# Nanobody variants against a putative dioxygenase ferredoxin subunit

The target was a putative dioxygenase ferredoxin subunit protein from Gammaproteobacteria.

Target sequence: MTSSDWTAVARVGEIPDQQCLRCDIDDEPIAVYNLRGEYFAIEDRCSHDDGELADGWVENGCAVCPRHGARFDIRTGRVTAPPAYEDIHSFPLRVVGDVIEVYDDRD

Starting nanobody, numbered sequentially along the chain: QVQLQESGGGLVQAGGSLRLSCTTSGFTKSYGALSWFRQAPGEEREFVGAIRLKDGSTDYADSVKGRFTISRDNAKNTFYLQMNSLKTEDTAVYYCAKSRNSRRARDELFVSYWGQGTQVTVSS

Predicted starting complex, target first:
């Protein structure tokens, strides 16, 4: 399916390994992570208290919320450690040339 | 819905000053940057400056450094472009913009929203 909804969010090389870039898609905060040269986009939101995951750090492929230590798998958005218990959204992402694009597939 | 509205343009003599305003609505304070671009007749639109939403840091095109200052009033959902020591080459339509990527505020590719523009004319 061809989609006109892909949104340019960053260029390759702009996000250091094991770090993220904060950006918005239609007023929704997301975080785009670089894990060893692969890129992933998840909500910039801890499902425990709506804190910003991008204020935290990455450990073992998980985003760690700095407020209370909840963890989320960056590749999938799955919650991996308390005190969060609910997954967060993971967004389709592609790289076209040197541009990282994200698709907001939420309804 | 997100809206950006410029105001404050007009005619000013070279060496003078002018302050542009951009009123924002319809988005929460989040990521990215608020930017000013300008377009002179017959030229491509060019970056003027930006203020990053998360930390308030600023970036300016070399052609305006030291003469233009961006500031923000969060309580009024407005940001400003203070233009001092204006030159005839500053004559342009000035646009405010919201960039989704604060590290690339100079790049129009990442602009999510544009204002309608306000004319600034600097006479000699």
């Amino acid at each position: 399916m061809t989609s006109s909804d892909w949104t340019a969010v960053a260029r390759v090389g702009e996000i250091p390994d094991q770090q993220c870039l904060r950006c918005d898609i239609d007023d929704e905060p997301i975080a785009v992570y670089n894990l060893r040269g692969e890129y992933f986009a998840i909500e910039d939101r801890c499902s425990h208290d709506d804190g910003e995951l991008a204020d935290g750090w990455v450990e073992n492929g998980c985003a760690v919320c700095p407020r209370h230590g909840a963890r989320f798998d960056i590749r999938t958005g799955r919650v991996t450690a308390p005190p969060a218990y609910e997954d967060i959204h993971s967004f389709p992402l592609r790289v076209v040339g040197d541009v990282i694009e994200v698709y907001d597939d939420r309804d | 819905q997100v809206q950006l509205q410029e105001s404050g343009g007009g005619l000013v003599q070279a060496g003078g000053s002018l302050r542009l305003s951009c009123t924002t609505s319809g988005f929460t304070k989040s990521y990215g940057a608020l930017s000013w671009f300008r377009q002179a007749p017959g030229e491509e639109r060019e970056f003027v400056g930006a203020i990053r939403l998360k930390d308030g840091s600023t970036d300016y095109a070399d052609s305006v450094k030291g003469r233009f200052t961006i500031s923000r009033d969060n309580a009024k959902n407005t940001f400003y472009l203070q233009m001092n020591s204006l030159k005839t080459e500053d004559t342009a339509v000035y646009y405010c913009a919201k960039s989704r990527n604060s590290r690339r505020a100079r790049d129009e590719l990442f602009v999510s929203y544009w204002g309608q523009g306000t004319q600034v004319t600097v006479s000699s």

Every structure and binding outcome described here came from computation rather than experiment.

## 1. Positions 31 and 109

With Y to Q at position 31 and L to I at position 109, the binder was predicted to bind less tightly than the starting design, which remained the current lead. Binder Y31, in CDR1, had rested against target R22, C23, P29, D44 and E52 and hydrogen-bonded to D44. Binder L109, in CDR3, had met target A8 and V99. Losing the broad aromatic ring may have mattered, but the variant could not be placed reliably.

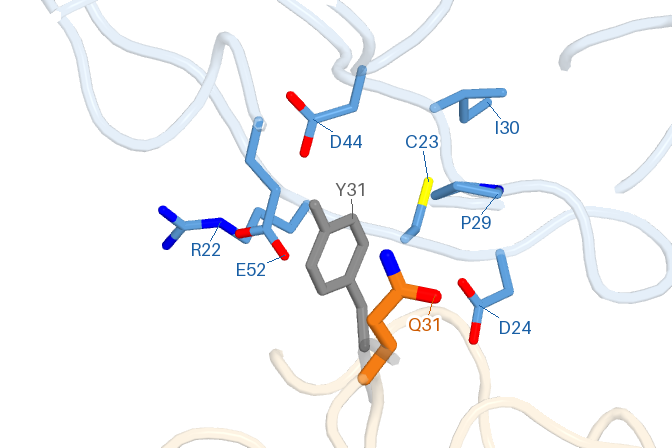
Y to Q at position 31, overlaid on the earlier pose, with the old side chain gray, the new one orange and target residues including R22, P29 and D44 blue. Here and below, any dashes link polar atoms that lie close in one sampled model; the description keeps to bonds found in a majority of the models.

## 2. Positions 101 and 103

For the variant with N to L at position 101 and R to L at position 103, predicted binding strength shrank sharply. Binder N101 had hydrogen-bonded to target E14 and the V9 backbone, and binder R103 to the target backbone at E14 and C20. Leucine side chains cannot form such bonds, although no dependable structure showed which change was responsible.

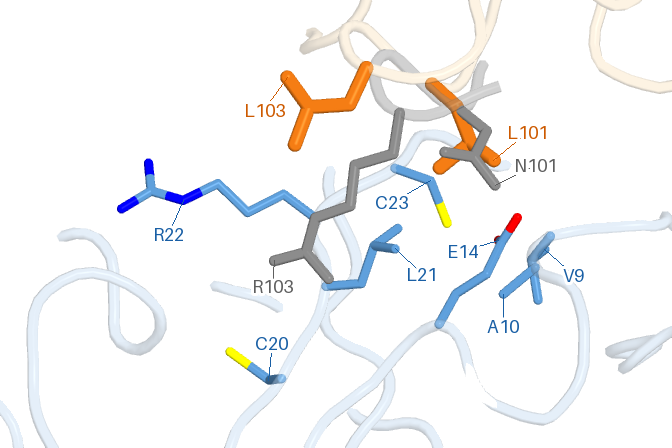
N to L at position 101 and R to L at position 103, near target V9, E14 and C20.

## 3. Positions 28 and 29

Modelled together, T to N at position 28 and K to V at position 29 appeared to enhance binding, and both entered the current lead. Binder N28 gained a backbone hydrogen bond to target D27, while position 29 had no persistent contact before or after. Because the bond used the main chain, the benefit may have reflected how CDR1 sat.

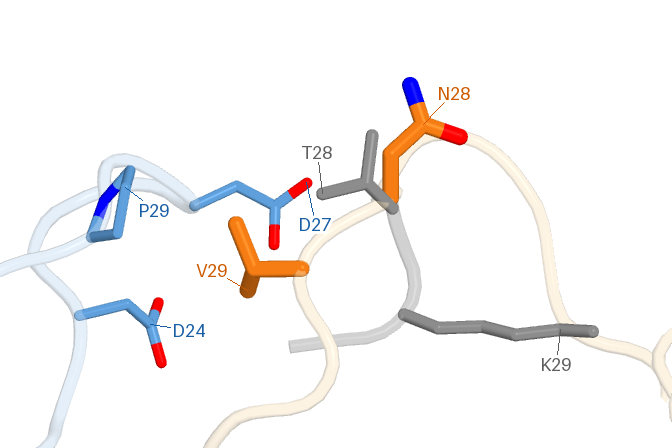
T to N at position 28 and K to V at position 29, near target D24, D27 and P29.

## 4. Positions 103 and 110

R to Y at position 103 and F to Y at position 110 produced much looser predicted binding than the current lead. Binder F110 had lain along the target strand from A8 to R11, and binder R103 against target L21. An added hydroxyl at 110 or lost arginine hydrogen bonds at 103 could have been costly, but the variant's placement was uncertain.

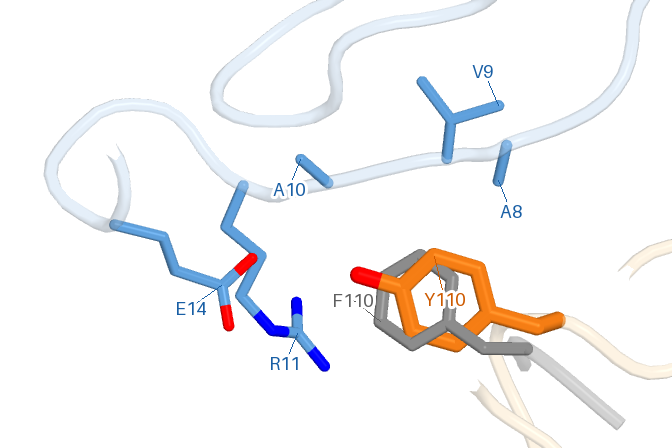
F to Y at position 110, beside target A8 to R11 and E14.

## 5. Position 104

R to N at position 104 was flagged as a possible gain in computed affinity and joined the current lead. Binder R104 had formed a salt bridge with target E14 while crowding the similarly charged target R11. Neutral asparagine still engaged E14, through a hydrogen bond, and probably relieved that repulsion. Binder R100 also gained a hydrogen bond to the target D24 backbone.

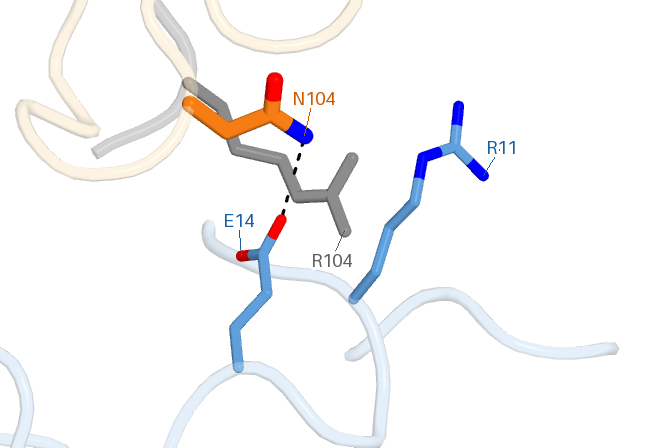
R to N at position 104, with target R11 and E14.

## 6. Position 110

With F to T at position 110, the binder was predicted to bind far less tightly. The small, polar threonine only grazed target A8 and V9. The binder shifted, losing contacts that included its K54 salt bridge to target D55 and its R103 packing against target L21. The phenyl ring therefore seemed to anchor the wider interface.

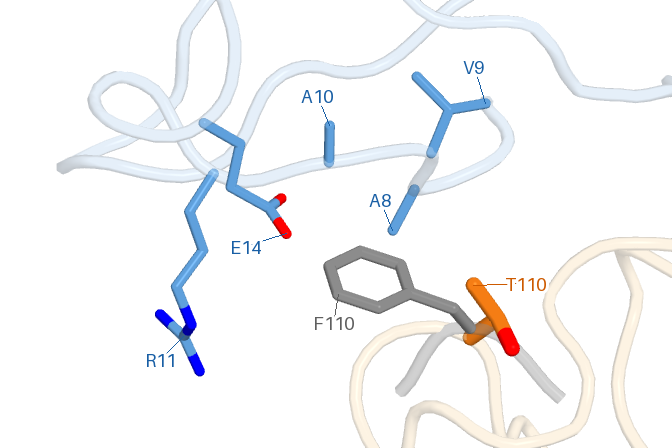
F to T at position 110, beside target A8 to R11.

## 7. Positions 98 and 104

For the variant with K to Y at position 98 and N to Y at position 104, expected binding strength fell steeply. Tyrosine could not preserve binder K98's salt bridge with target D24, and at 104 it may have been too bulky beside target E14. No trustworthy structure emerged to test either explanation.

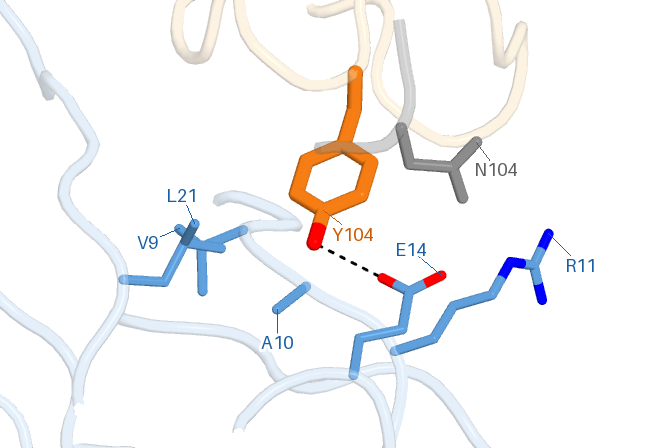
N to Y at position 104, near target R11, E14 and L21.

## 8. Positions 30 and 31

The modelled changes were S to R at position 30 and Y to H at position 31, and they appeared to impair binding. Binder R30 formed a salt bridge with target E52, which serine had only brushed. Binder H31, however, kept only target P29 from the tyrosine's broad footprint. The new charge pair apparently could not repay the lost packing and hydrogen bond.

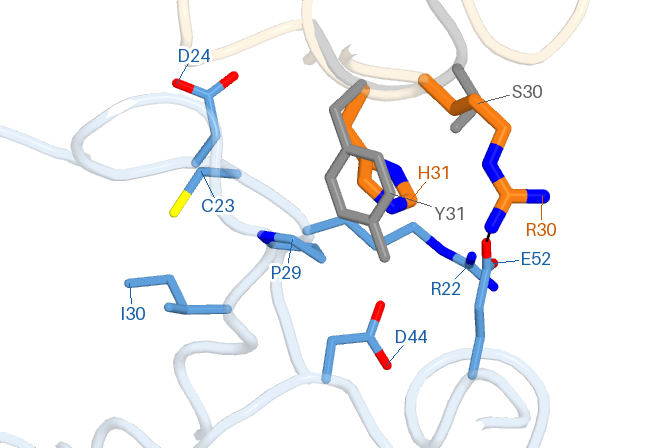
S to R at position 30 and Y to H at position 31, near target P29, D44 and E52.

## 9. Positions 54, 109 and 110

K to Q at position 54, L to V at position 109 and F to I at position 110 produced looser predicted binding than the current lead. In CDR2, binder position 54 traded salt bridges with target E52 and D55 for hydrogen bonds to target R22 and E52. Binder V109 met target R11 instead of A8 and V99, and binder I110 covered only target V9. Lost charge pairing and reduced hydrophobic coverage could both have contributed.

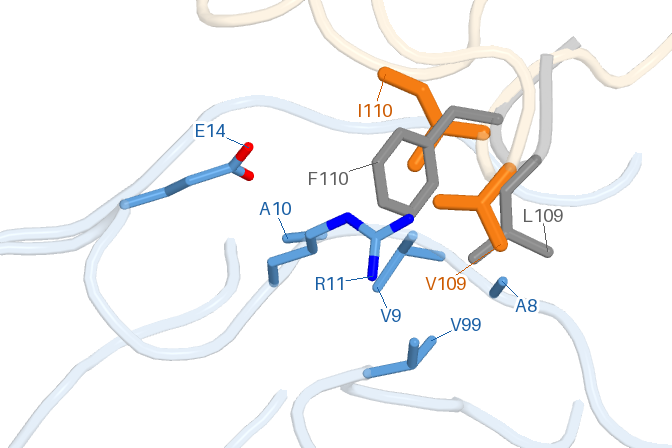
L to V at position 109 and F to I at position 110, near target A8 to R11 and V99.

## 10. Positions 104 and 110

N to Y at position 104 with F to V at position 110 was flagged for a large predicted loss of affinity. Valine offered less surface to the target strand, and tyrosine replaced a compact partner for target E14. Both explanations remained tentative without a reliable model of the complex.

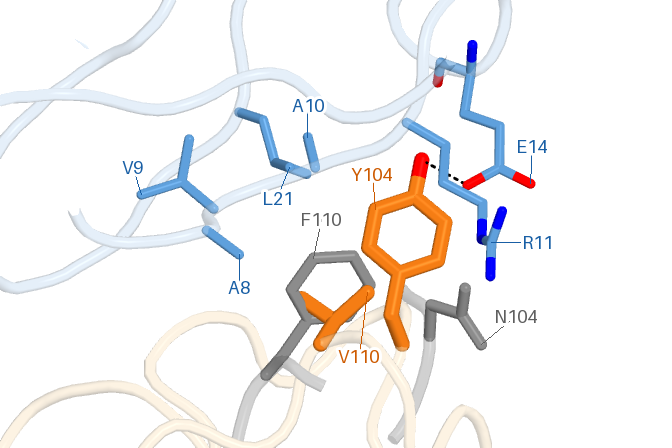
N to Y at position 104 and F to V at position 110, near target A8 to R11 and E14.

## 11. Positions 28, 54 and 103

With N to T at position 28, K to R at position 54 and R to I at position 103, the binder was predicted to bind far more tightly and became the current lead. Binder T28 hydrogen-bonded to target D27 through both backbone and side chain, while neighbouring V29 settled against target D24 and D27. Binder R54 kept the salt bridge to target E52, though not to D55.

Binder I103 gave up arginine's hydrogen bonds and lay against target E14 and L21, the latter a natural partner for a nonpolar side chain. Closer CDR1 contact may have outweighed the lost bonds, but no single change could be credited.

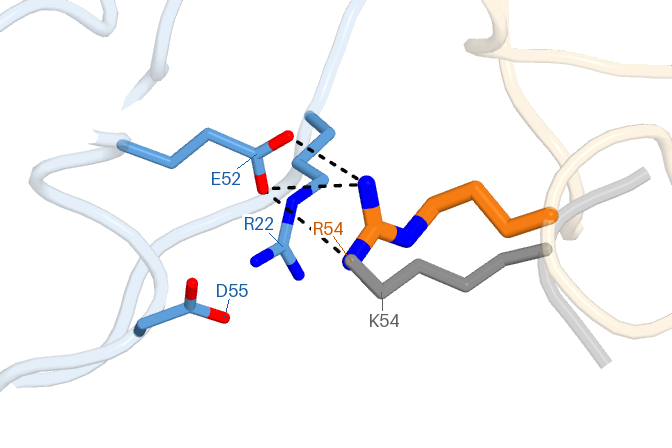
K to R at position 54, with target R22, E52 and D55.

## 12. Positions 27, 101 and 109

For the variant with F to L at position 27, N to D at position 101 and L to I at position 109, computed binding strength declined. Binder position 27 stayed peripheral. Binder D101 lost the hydrogen bond to the target V9 backbone, plausibly because aspartate lacks asparagine's amide donor. Binder I109 only skimmed target A8, R11 and V99, so poorer packing may also have counted.

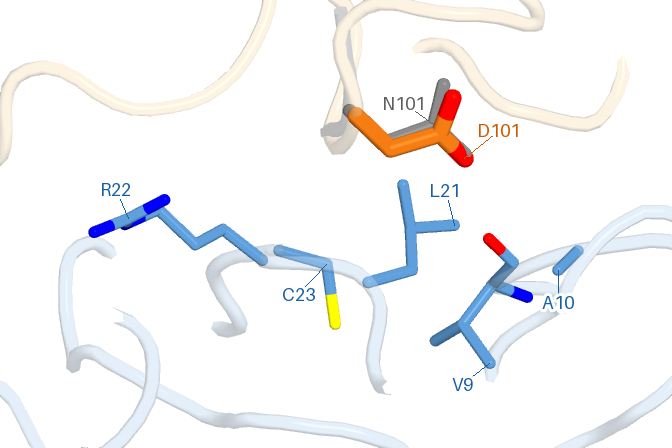
N to D at position 101, near target V9 and L21.

## 13. Positions 54 and 113

In the model, R to S at position 54 and Y to R at position 113 appeared to weaken binding. Binder S54 made no lasting target contact. Binder R113 gained a salt bridge with target D27, but binder T28 lost its hydrogen bonds there, suggesting that one interaction had displaced another.

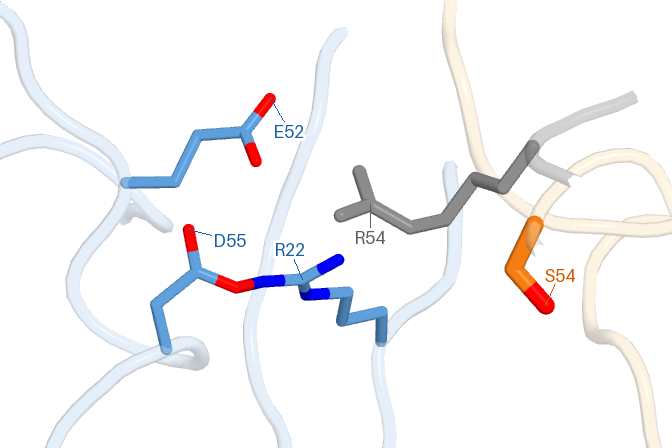
R to S at position 54, with target R22, E52 and D55.

## 14. Position 110

F to H at position 110 produced much looser predicted binding than the current lead. Histidine stopped packing along target A8 to R11 and hydrogen-bonded to target E14, while binder N104 lost its own bond to that residue. A ring alone seemed insufficient, with the strand apparently preferring a large nonpolar face.

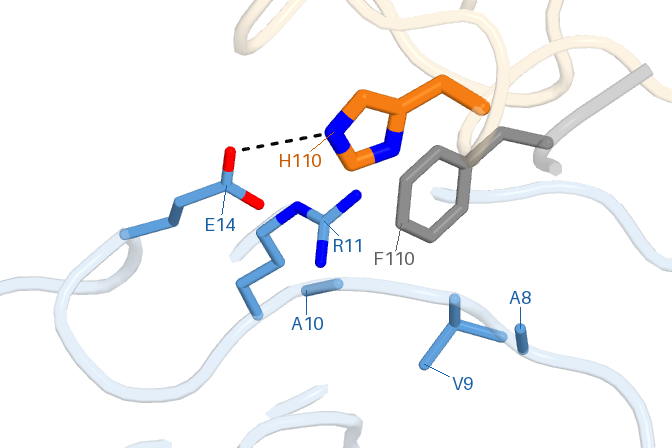
F to H at position 110, beside target A8 to R11 and E14.

## 15. Positions 100 and 101

R to K at position 100 with N to S at position 101 was flagged as a possible loss of computed affinity. Binder K100 preserved arginine's hydrogen bonds and added packing against target A8 and V9. The shorter binder S101 lost its bond to the target V9 backbone, and binder N104 switched to that backbone from target E14. This rearrangement offered a plausible cause, though neither change was tested alone.

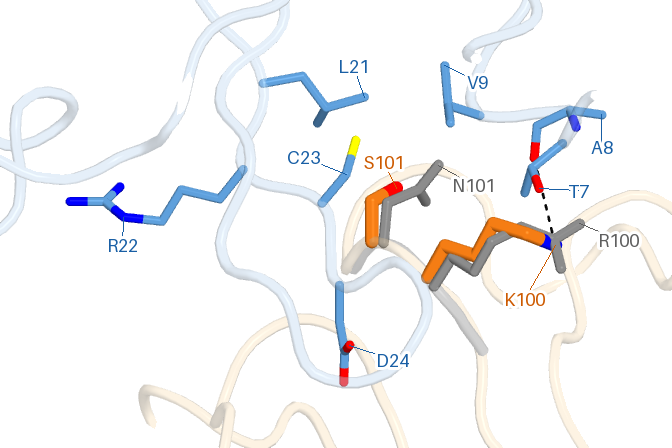
R to K at position 100 and N to S at position 101, near target T7 to V9, L21 and D24.

## 16. Position 54

With R to E at position 54, the binder was predicted to bind less tightly, and the current lead stood. Glutamate forfeited the salt bridge with target E52 and scarcely reached target R22, while binder Y31 lost its hydrogen bond to target D44. The acidic partner apparently mattered more here than the nearby positive charge.

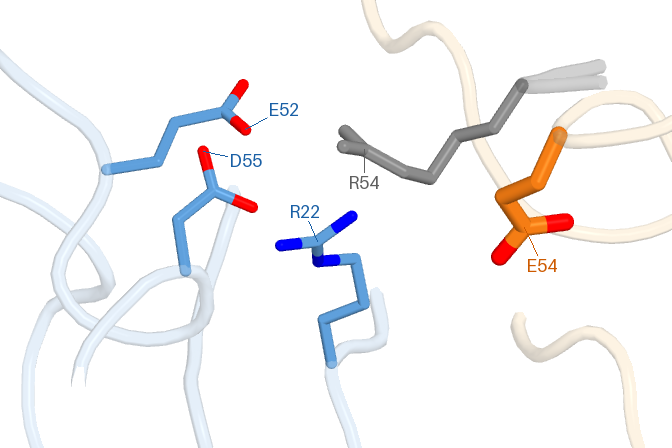
R to E at position 54, with target R22, E52 and D55.

## The resulting design

Variant 11 was the best overall, with far stronger predicted binding than the start. It carried V29, R54, I103 and N104, and position 28 had returned to threonine.

Final sequence: QVQLQESGGGLVQAGGSLRLSCTTSGFTVSYGALSWFRQAPGEEREFVGAIRLRDGSTDYADSVKGRFTISRDNAKNTFYLQMNSLKTEDTAVYYCAKSRNSINARDELFVSYWGQGTQVTVSS

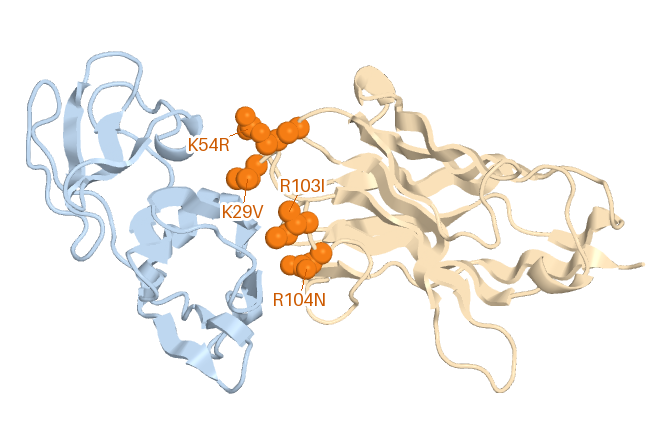
The whole final complex, with the target pale blue, the binder pale orange and side chains differing from the start as orange spheres.

## What the predictions favored

The clearest preference was for a large, nonpolar ring at binder position 110, covering target A8 to R11. Single changes also favored asparagine over arginine at binder position 104, beside target R11 and E14, and a positive side chain over a negative one at 54, facing target E52.

Evidence from combined changes was less direct. In the binder's CDR1, it favored T28 and V29 around target D27, and the broad ring of Y31 reaching target D44. In CDR3, it favored positive K98 opposite target D24, the amide of N101 at the target V9 backbone, nonpolar I103 against target L21, and L109 against target A8 and V99. Binder R100 and D107 completed the modelled interface, bonding to the target backbone and target R11 respectively.

The predictions disfavored shrinking position 110 or making it polar, reversing the charge at 54, and sacrificing established packing or hydrogen bonds for a new salt bridge.